The starting design is an antibody Fv set against a helix-turn-helix DNA binding domain protein from unclassified Caudoviricetes.

Target sequence: MNDEVRVPVAPYCDYCNREAFYRVKLTSDCDSWANLCGLHYRTIKNAQWRPFKRIIVLNEDGTDKIRMDPDYDL

Starting design: VH: QVQLQQPGAELVKPGASVKLSCKASGYTSDNYLMNWVKQRPGQGLEWIGNVFHAAGEINYNEKFKNKATLTVDTSSSTAYMQLSSLTSDDSAFYYCVRFTPPFTWYWGQGTLVTVSA VL: EIVMTQAAPSVPVTPGESVSISCRSSKSLSKSKDDNRLNWFLQRPGQSPQLLIYRASNRYSGVPDRFSGSGSETAFTLRTSRVEAEDVGVYYCMQNFQGPPTFGSGTKLELK

Predicted starting complex, target first:
Amino acid sequence: MNDEVRVPVAPYCDYCNREAFYRVKLTSDCDSWANLCGLHYRTIKNAQWRPFKRIIVLNEDGTDKIRMDPDYDL
Amino acid sequence: QVQLQQPGAELVKPGASVKLSCKASGYTSDNYLMNWVKQRPGQGLEWIGNVFHAAGEINYNEKFKNKATLTVDTSSSTAYMQLSSLTSDDSAFYYCVRFTPPFTWYWGQGTLVTVSA
Amino acid sequence: EIVMTQAAPSVPVTPGESVSISCRSSKSLSKSKDDNRLNWFLQRPGQSPQLLIYRASNRYSGVPDRFSGSGSETAFTLRTSRVEAEDVGVYYCMQNFQGPPTFGSGTKLELK
């Protein structure tokens, strides 16, 4: 099963101006998914316990774009 | 649907402080931003700040950082804004505005604050 | 901070007319081609604002389909066709692209 979602353009965090790295189901309401930056993924209470997908951004040639989550070590 | 309950009006003296409440009822979660917005009668809207309790964040518009203090009491599902050192310029409607990702903005009915000697 | 400009402070209207309301931003609100962080609210007389349009062009749930939004980057338009009496009020655009969020000065739609 895929824990990733591939998109042509990096979405932004739903809470701030940072690029999103995770798409997280923040409520038990089924179809409500939020795009989170690394900061909010790690600071929102229990976000990492919830179902999530890594957001993979594609280059124009269809290959995965290399991105570094600047908050990975938080 | 969530409902946001705000008192209709507050009459206060210059120099005093007032603490405005915004109580959520109905289904609630902790993944929202509670924003506060000022509207002077006949004038536009100004964002004051917000609280993102689930992330431990409080953000202020620079214009209001020495005027407003924002808090949340999760046990009562109530957000608060205290306005200090009141002057006539503080007379306005004040709204709590709940943002729930990815795109929902829901406004309380507002509290009219009147600062009068 | 980003300045939001609504050039028309009021637009007089007759029921049944089609009306457009403009909003411009001092900086592009585009996160991506289809993600412009521009919202439209309507404040009817005696009421608090309510969401009409999010991300420039998407109608919020329950909003009549006579309302539509368009535009991108720095120039945005709210259109309502066949205006009804319940459409009277003040329309505000708001950006949530960059903090602090900021609002346009409002455009009042009023009956002639």
């Amino acid at each position: 099963m895929n824990d990733e979602v591939r998109v042509p353009v990096a979405p932004y965090c739903d809470y701030c101006n940072r690029e999103a790295f995770y798409r997280v189901k923040l409520t038990s309401d089924c179809d409500s998914w939020a795009n989170l930056c690394g900061l909010h993924y790690r600071t929102i209470k229990n976000a990492q316990w919830r179902p999530f997908k890594r957001i993979i951004v594609l280059n124009e040639d269809g290959t995965d774009k290399i991105r570094m989550d600047p908050d990975y070590d938080l | 649907q969530v409902q946001l309950q705000q008192p209709g009006a507050e009459l206060v003296k210059p120099g005093a402080s007032v603490k405005l409440s915004c109580k959520a009822s109905g289904y609630t979660s902790d993944n929202y931003l509670m924003n506060w917005v000022k509207q002077r009668p006949g004038q536009g809207l100004e964002w004051i700040g917000n609280v993102f309790h689930a992330a431990g964040e409080i953000n202020y518009n620079e214009k209001f950082k020495n005027k407003a203090t924002l808090t949340v009491d999760t046990s009562s599902s109530t957000a608060y804004m205290q306005l200090s050192s009141l002057t006539s310029d503080d007379s306005a409607f004040y709204y709590c505005v709940r943002f729930t990702p990815p795109f929902t903005w829901y406004w309380g009915q507002g509290t009219l604050v009147t600062v009068s000697a | 901070e980003i300045v939001m400009t609504q050039a028309a402070p009021s637009v007089p209207v007759t029921p049944g007319e089609s009306v457009s309301i403009s909003c411009r931003s001092s900086k592009s609100l585009s996160k991506s081609k289809d993600d412009n962080r521009l919202n439209w609210f309507l404040q009817r007389p005696g009421q608090s604002p309510q969401l009409l349009i999010y991300r420039a062009s998407n109608r919020y749930s329950g909003v009549p389909d006579r309302f539509s939004g368009s535009g991108s980057e720095t120039a945005f338009t709210l259109r309502t066709s066949r205006v009804e009496a319940e459409d009277v009020g003040v329309y505000y655009c708001m950006q949530n692209f960059q903090g602090p969020p900021t609002f346009g000065s409002g455009t009042k739609l009023e009956l002639k």

All structures and binding changes here come from computation, and none has been checked by measurement. Numbering is sequential along each chain. Binder residues are marked HC (heavy chain) or LC (light chain), and unmarked residues are the target's.

The heavy chain gathers around target Y15: HC L33, HC F52 and HC P101 pack against it, and the HC N31 backbone hydrogen-bonds to it. CDR-H2 also covers helical H40 and T43, while the light chain meets loop residues Y12, D14 and N17. Each variant is compared with the parent sequence, the best design up to that point.

## Variant 1

Engineered into the starting design, HC F103Y, LC K33Y, LC R37K and LC G99L are predicted to tighten binding. In CDR-L1, LC K37 forms a salt bridge with D14, which the arginine only grazed. In CDR-H3, HC Y103 gains packing against S32, and neighbouring HC P102 settles on S32 and W33. Either patch may explain the gain. All four substitutions carry forward.

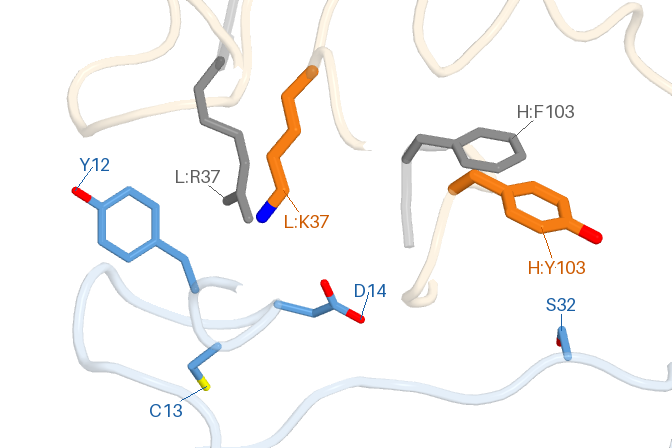
LC R37K and HC F103Y near target D14 and S32, with old side chains gray, new ones orange and target residues blue. Only one of the repeated predictions is pictured each time, with dashes for its possible hydrogen bonds; a bond that most other predictions lack is treated as absent in the text.

## Variant 2

Under HC P102Y, LC K31I, LC K37V and LC Q98S, predicted affinity moves sharply downward. No reliable pose emerges, so the cause is uncertain. Valine cannot keep the LC K37 salt bridge to D14, and tyrosine may be too bulky where HC P102 meets S32 and W33.

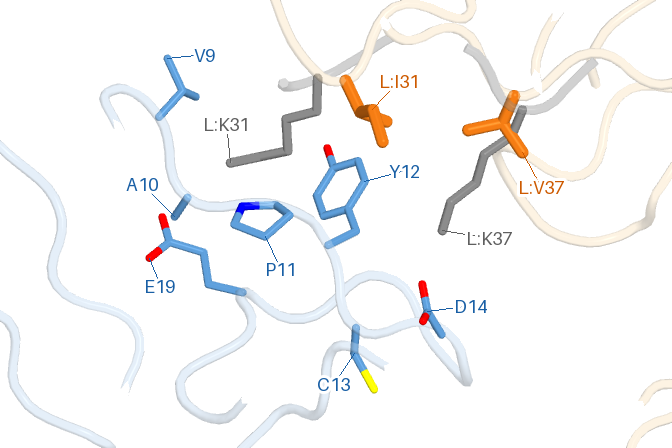
LC K31I and LC K37V, overlaid on the parent pose, near target A10, Y12 and D14.

## Variant 3

On this prediction, HC N31S, LC S32A and LC L99S would make binding weaker. HC S31 keeps the backbone bond to Y15, and LC S99 still grazes N17. The likeliest cost is LC A32, which has no hydroxyl to bond with the V9 backbone and also loses packing on P11.

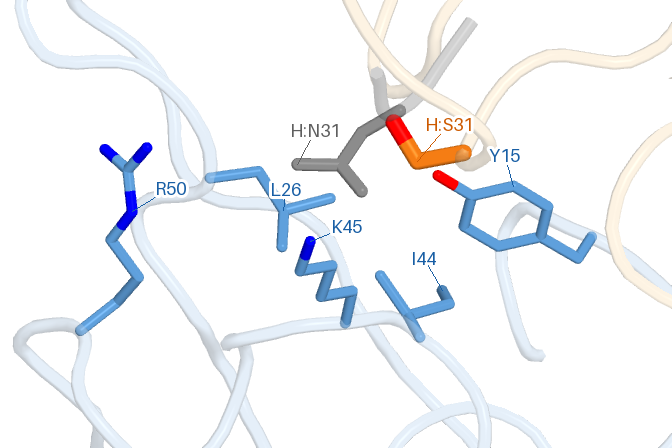
HC N31S among target Y15, L26, I44 and K45.

## Variant 4

The computed outcome for HC S29Y, LC K31R and LC P101R, against the parent sequence, is a gain. LC R31 keeps the lysine's bond to the A10 backbone and adds a hydrogen bond to Y12, a salt bridge to E19 and packing on V9 and P11. Arginine's broad guanidinium group suits several partners at once.

HC Y29 reaches L26 and T27, where serine had no lasting contact, and LC Y33 now rests on V5 and P11, so the credit may be shared. All three substitutions join the parent sequence.

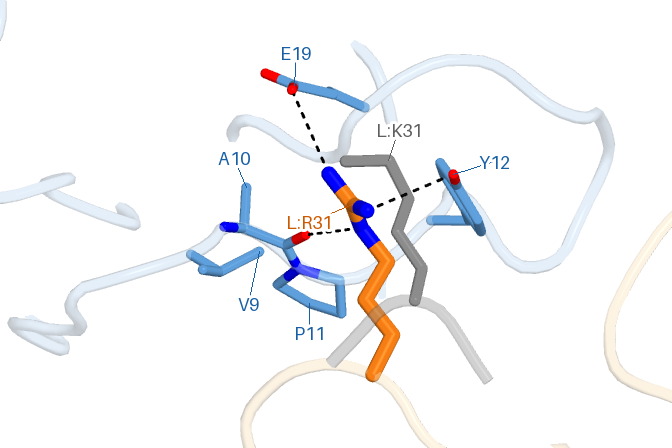
LC K31R beside target V9, A10, P11, Y12 and E19.

## Variant 5

According to the prediction, the variant with HC F52H, LC Y33P, LC Q98S and LC R101V binds far worse than the parent sequence. The smaller, more polar HC H52 keeps Y15 and H40 but loses T43 and I44. LC P33 gives up the tyrosine's hydrogen bond to N35 and its packing across V5, V7, P11 and R23. Nearby links to V9 and E19 also go, suggesting a disturbed CDR-L1.

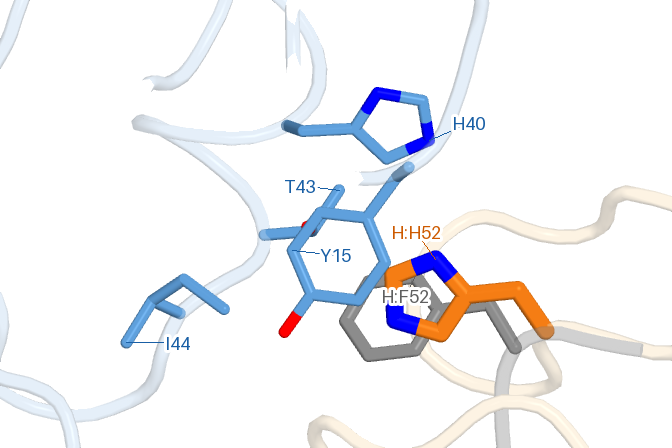
HC F52H beside target Y15, H40, T43 and I44.

## Variant 6

Built into the parent sequence, HC A55L, HC N59L, HC P102L and LC F97I are expected to loosen binding greatly. The leucines all find contacts, but HC L102 trades W33 for T27, and LC I97 only brushes Y12, where phenylalanine packed. Added hydrophobic bulk seems a poor replacement for well-fitted rings.

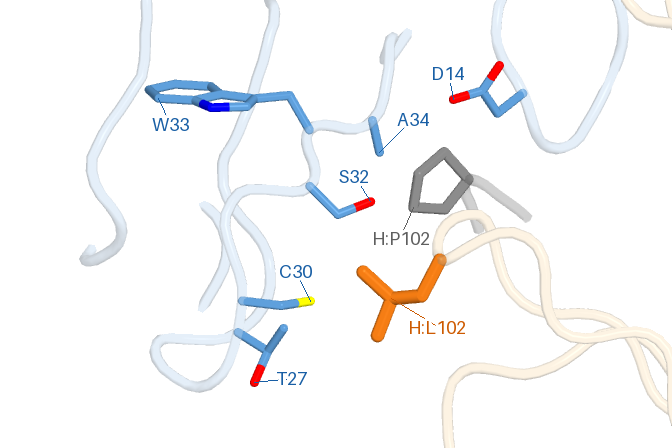
HC P102L near target T27, S32 and W33.

## Variant 7

Under LC R31V, LC Y33W and LC L99T, modelled affinity falls steeply. The complex cannot be placed with confidence. In the parent sequence, these positions bond to E19, N35 and N17 respectively. Valine cannot form the salt bridge, but the substitutions' effects cannot be separated.

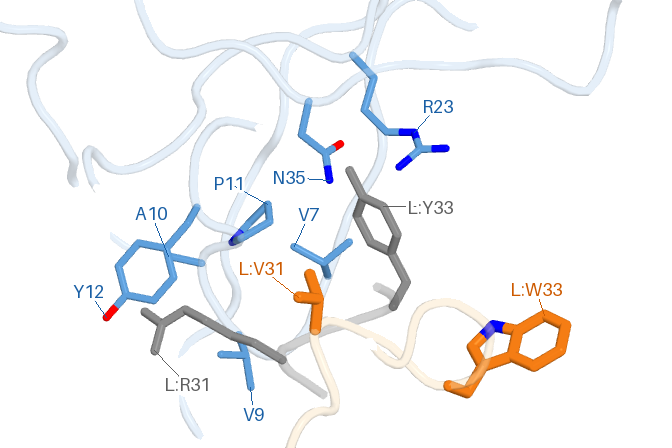
LC R31V and LC Y33W with target V7, P11, Y12 and N35.

## Variant 8

As modelled, HC L33R, HC F99R and HC Y103D would make binding much weaker. There is no trustworthy pose, but the parent structure suggests misplaced charges. HC R33 replaces a nonpolar contact with Y15, and HC D103 puts an acid where tyrosine hydrogen-bonds to acidic D29.

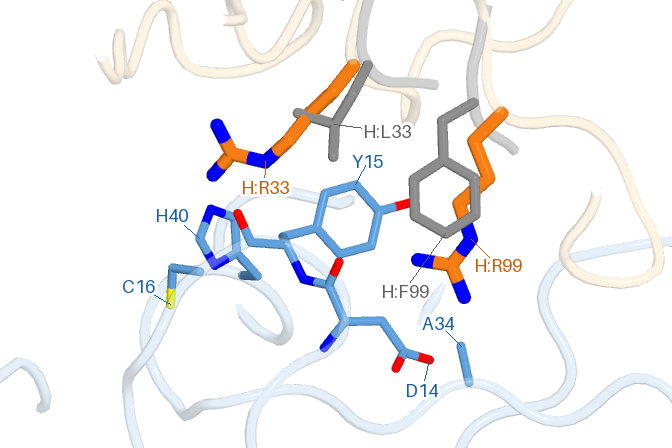
HC L33R and HC F99R, overlaid on the parent pose, near target D14 and Y15.

## Variant 9

The predicted result of HC P101L, LC S32E and LC F97H is a large loss. The pose shifts, and although HC L101 reaches L26 and A34, HC N31 loses its bond to Y15. LC E32 touches P8 instead of bonding to the V9 backbone, and LC H97 hardly meets Y12. The new contacts apparently cannot repay those displaced.

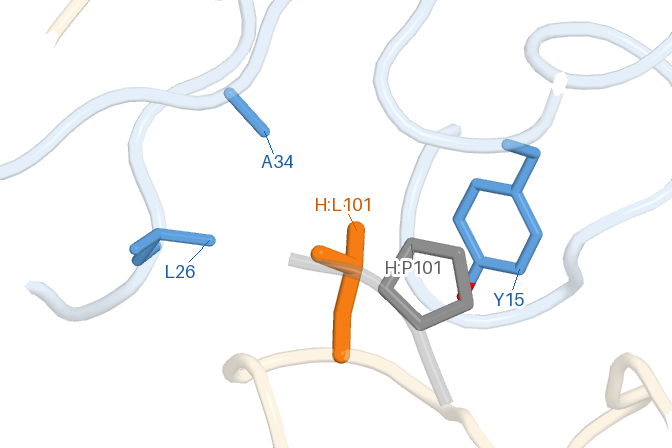
HC P101L near target Y15, L26 and A34, with the parent overlaid on the new pose.

## Variant 10

The variant with HC A54P, HC F99Y and HC T100E is predicted to bind better than the parent sequence. HC P54 packs on T43, where alanine made no stable contact, and HC A55 joins it. Proline may steady CDR-H2 against the helix. HC Y99 only skims D14 and HC E100 has no lasting partner, so their roles are unclear. All three substitutions carry forward.

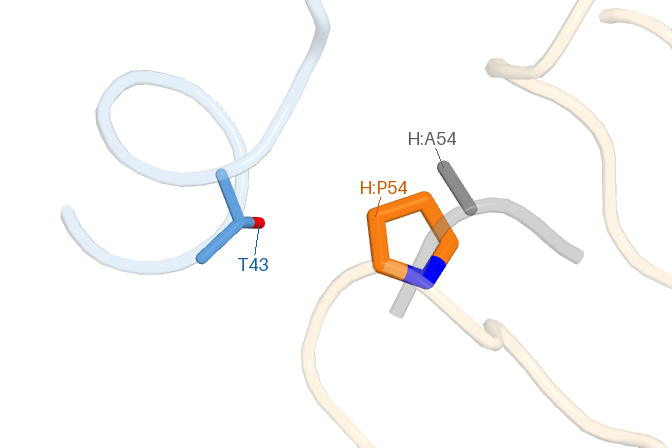
HC A54P beside target T43.

## Variant 11

Introduced into the parent sequence, HC N31Q, HC Y103D and LC Y33S are predicted to loosen binding. HC Q31 preserves the asparagine's contacts, while HC D103 exchanges D29 and D31 for a bond to S32. LC S33 loses the tyrosine's whole patch, including N35. Removing the two aromatic side chains is the probable cost.

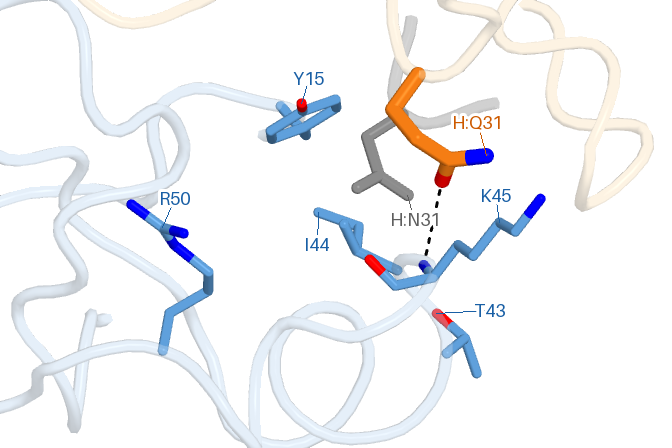
HC N31Q near target Y15, I44 and K45.

## Variant 12

Under HC D30R, LC R31L and LC Q98R, computed affinity drops a long way. HC R30 brings a positive charge close to K45, where aspartate was complementary. LC L31 keeps P11 but cannot bond to A10, Y12 or E19. Repulsion and lost bonds plausibly outweigh the new packing of LC R98 on Y12.

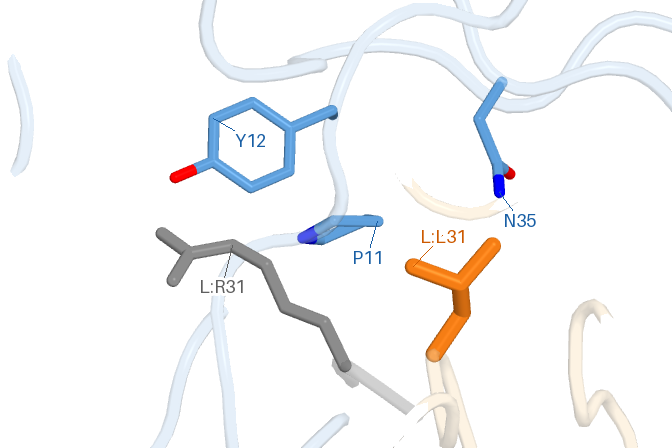
LC R31L near target P11 and Y12, with the parent overlaid on the new pose.

## Variant 13

On this prediction, HC Y29A, HC P101L, HC P102I and LC L99G would make binding far weaker. HC L101 moves from Y15 to L26, and HC I102 loses the packing along S32, W33 and A34. The prolines may hold CDR-H3 in a fitting shape. HC A29 and LC G99 also give up packing on T27 and N17.

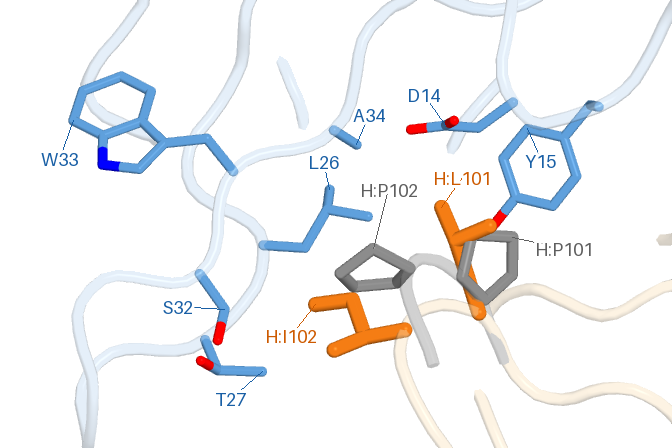
HC P101L and HC P102I near target Y15, L26, S32 and W33.

## Variant 14

The modelled outcome for HC F52M, LC R31S, LC Y33W and LC D34F is roughly a wash. HC M52 keeps the phenylalanine's partners. In a shifted pose, LC S31 loses E19 but bonds backbone to backbone with V9, and LC W33 makes no stable contact.

LC F34 packs on V5 and R23 and removes an acid close to D14, which may offset those losses. The parent sequence is retained.

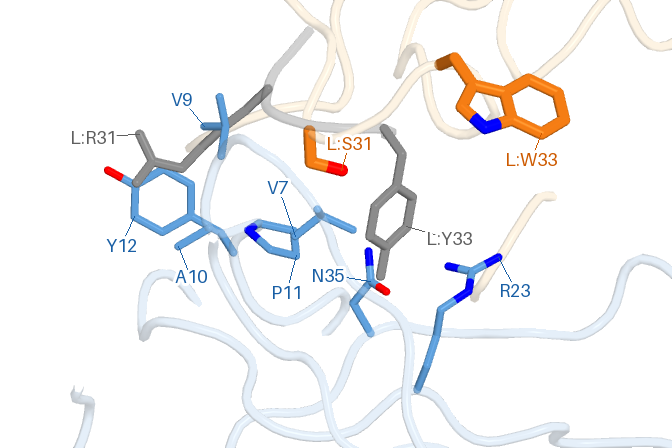
LC R31S and LC Y33W near target V9, P11, R23 and N35.

## Variant 15

According to the prediction, the variant with HC F52L, HC Y99K, LC Y33W and LC L99I binds much worse than the parent sequence. No dependable pose is available to explain why. Tryptophan may again forfeit the LC Y33 patch, this time without LC F34 to compensate.

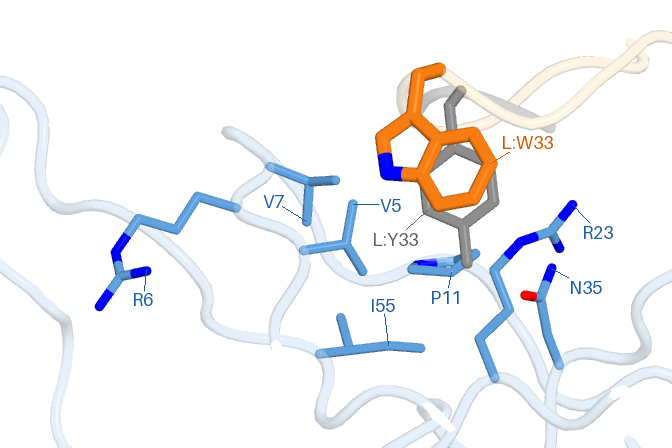
LC Y33W with target V5, V7, P11, R23 and N35.

## Variant 16

Placed in the parent sequence, HC Y99E, HC P101L and LC S32Y are expected to loosen binding markedly. LC Y32 lies on V7 and P8 and loses the serine's bond to V9, perhaps through sheer size. HC E99 puts an acid at a position that bordered D14. HC L101 keeps Y15, but HC N31 loses its bond there.

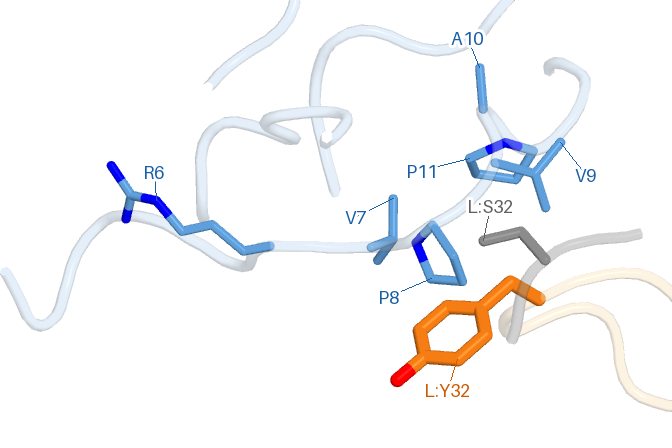
LC S32Y beside target V7, P8, V9 and P11.

## Variant 17

Under HC F52M, HC Y103R and LC L99E, predicted affinity moves far downward. HC M52 keeps its packing and HC R103 forms a salt bridge with D29, so the contacts explain this only partly. LC E99 loses the leucine's packing and backbone bond at N17, and the HC N31 bond to Y15 disappears.

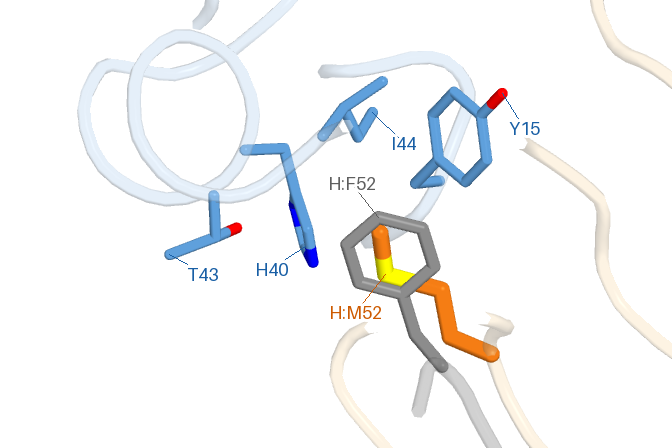
HC F52M beside target Y15, H40 and I44.

## The resulting design

Variant 10 is the best overall, with a confidently modelled interface and far better predicted binding than the start. It combines the substitutions of variants 1, 4 and 10.

Final design: VH: QVQLQQPGAELVKPGASVKLSCKASGYTYDNYLMNWVKQRPGQGLEWIGNVFHPAGEINYNEKFKNKATLTVDTSSSTAYMQLSSLTSDDSAFYYCVRYEPPYTWYWGQGTLVTVSA VL: EIVMTQAAPSVPVTPGESVSISCRSSKSLSRSYDDNKLNWFLQRPGQSPQLLIYRASNRYSGVPDRFSGSGSETAFTLRTSRVEAEDVGVYYCMQNFQLPRTFGSGTKLELK

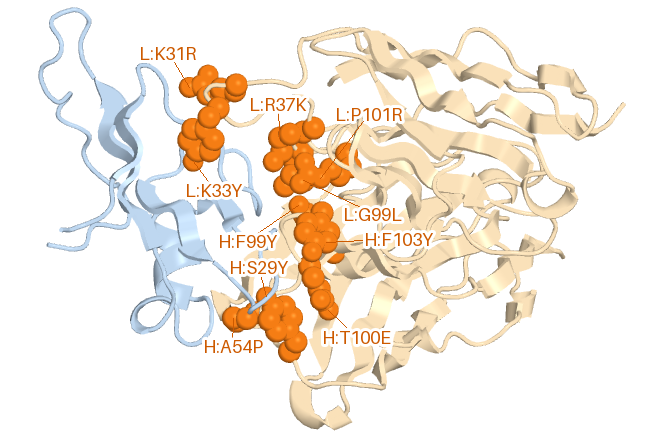
The final complex, with the target pale blue, the binder pale orange and side chains changed from the start as orange spheres.

Because substitutions always come in groups, preferences at single positions are inferences. The predictions favor nonpolar packing around target Y15 from HC L33, HC F52 and HC P101, together with the HC N31 backbone bond. They also favor compact prolines at HC 54 and HC 102, against T43 and W33, and tyrosines at HC 29 and HC 103, beside T27 and D29.

On the light chain, they favor positive LC R31 and LC K37 opposite E19 and D14, a small hydroxyl at LC 32 for the V9 backbone, and LC Y33 across the target's strands. LC F97 and LC L99 supply packing on Y12 and N17. An aromatic at LC 34 may support an alternative CDR-L1 arrangement.

The predictions argue against replacing the CDR-H3 prolines, enlarging LC S32, placing like charges beside K45 or D29, and stripping CDR-L1 contacts without supplying others.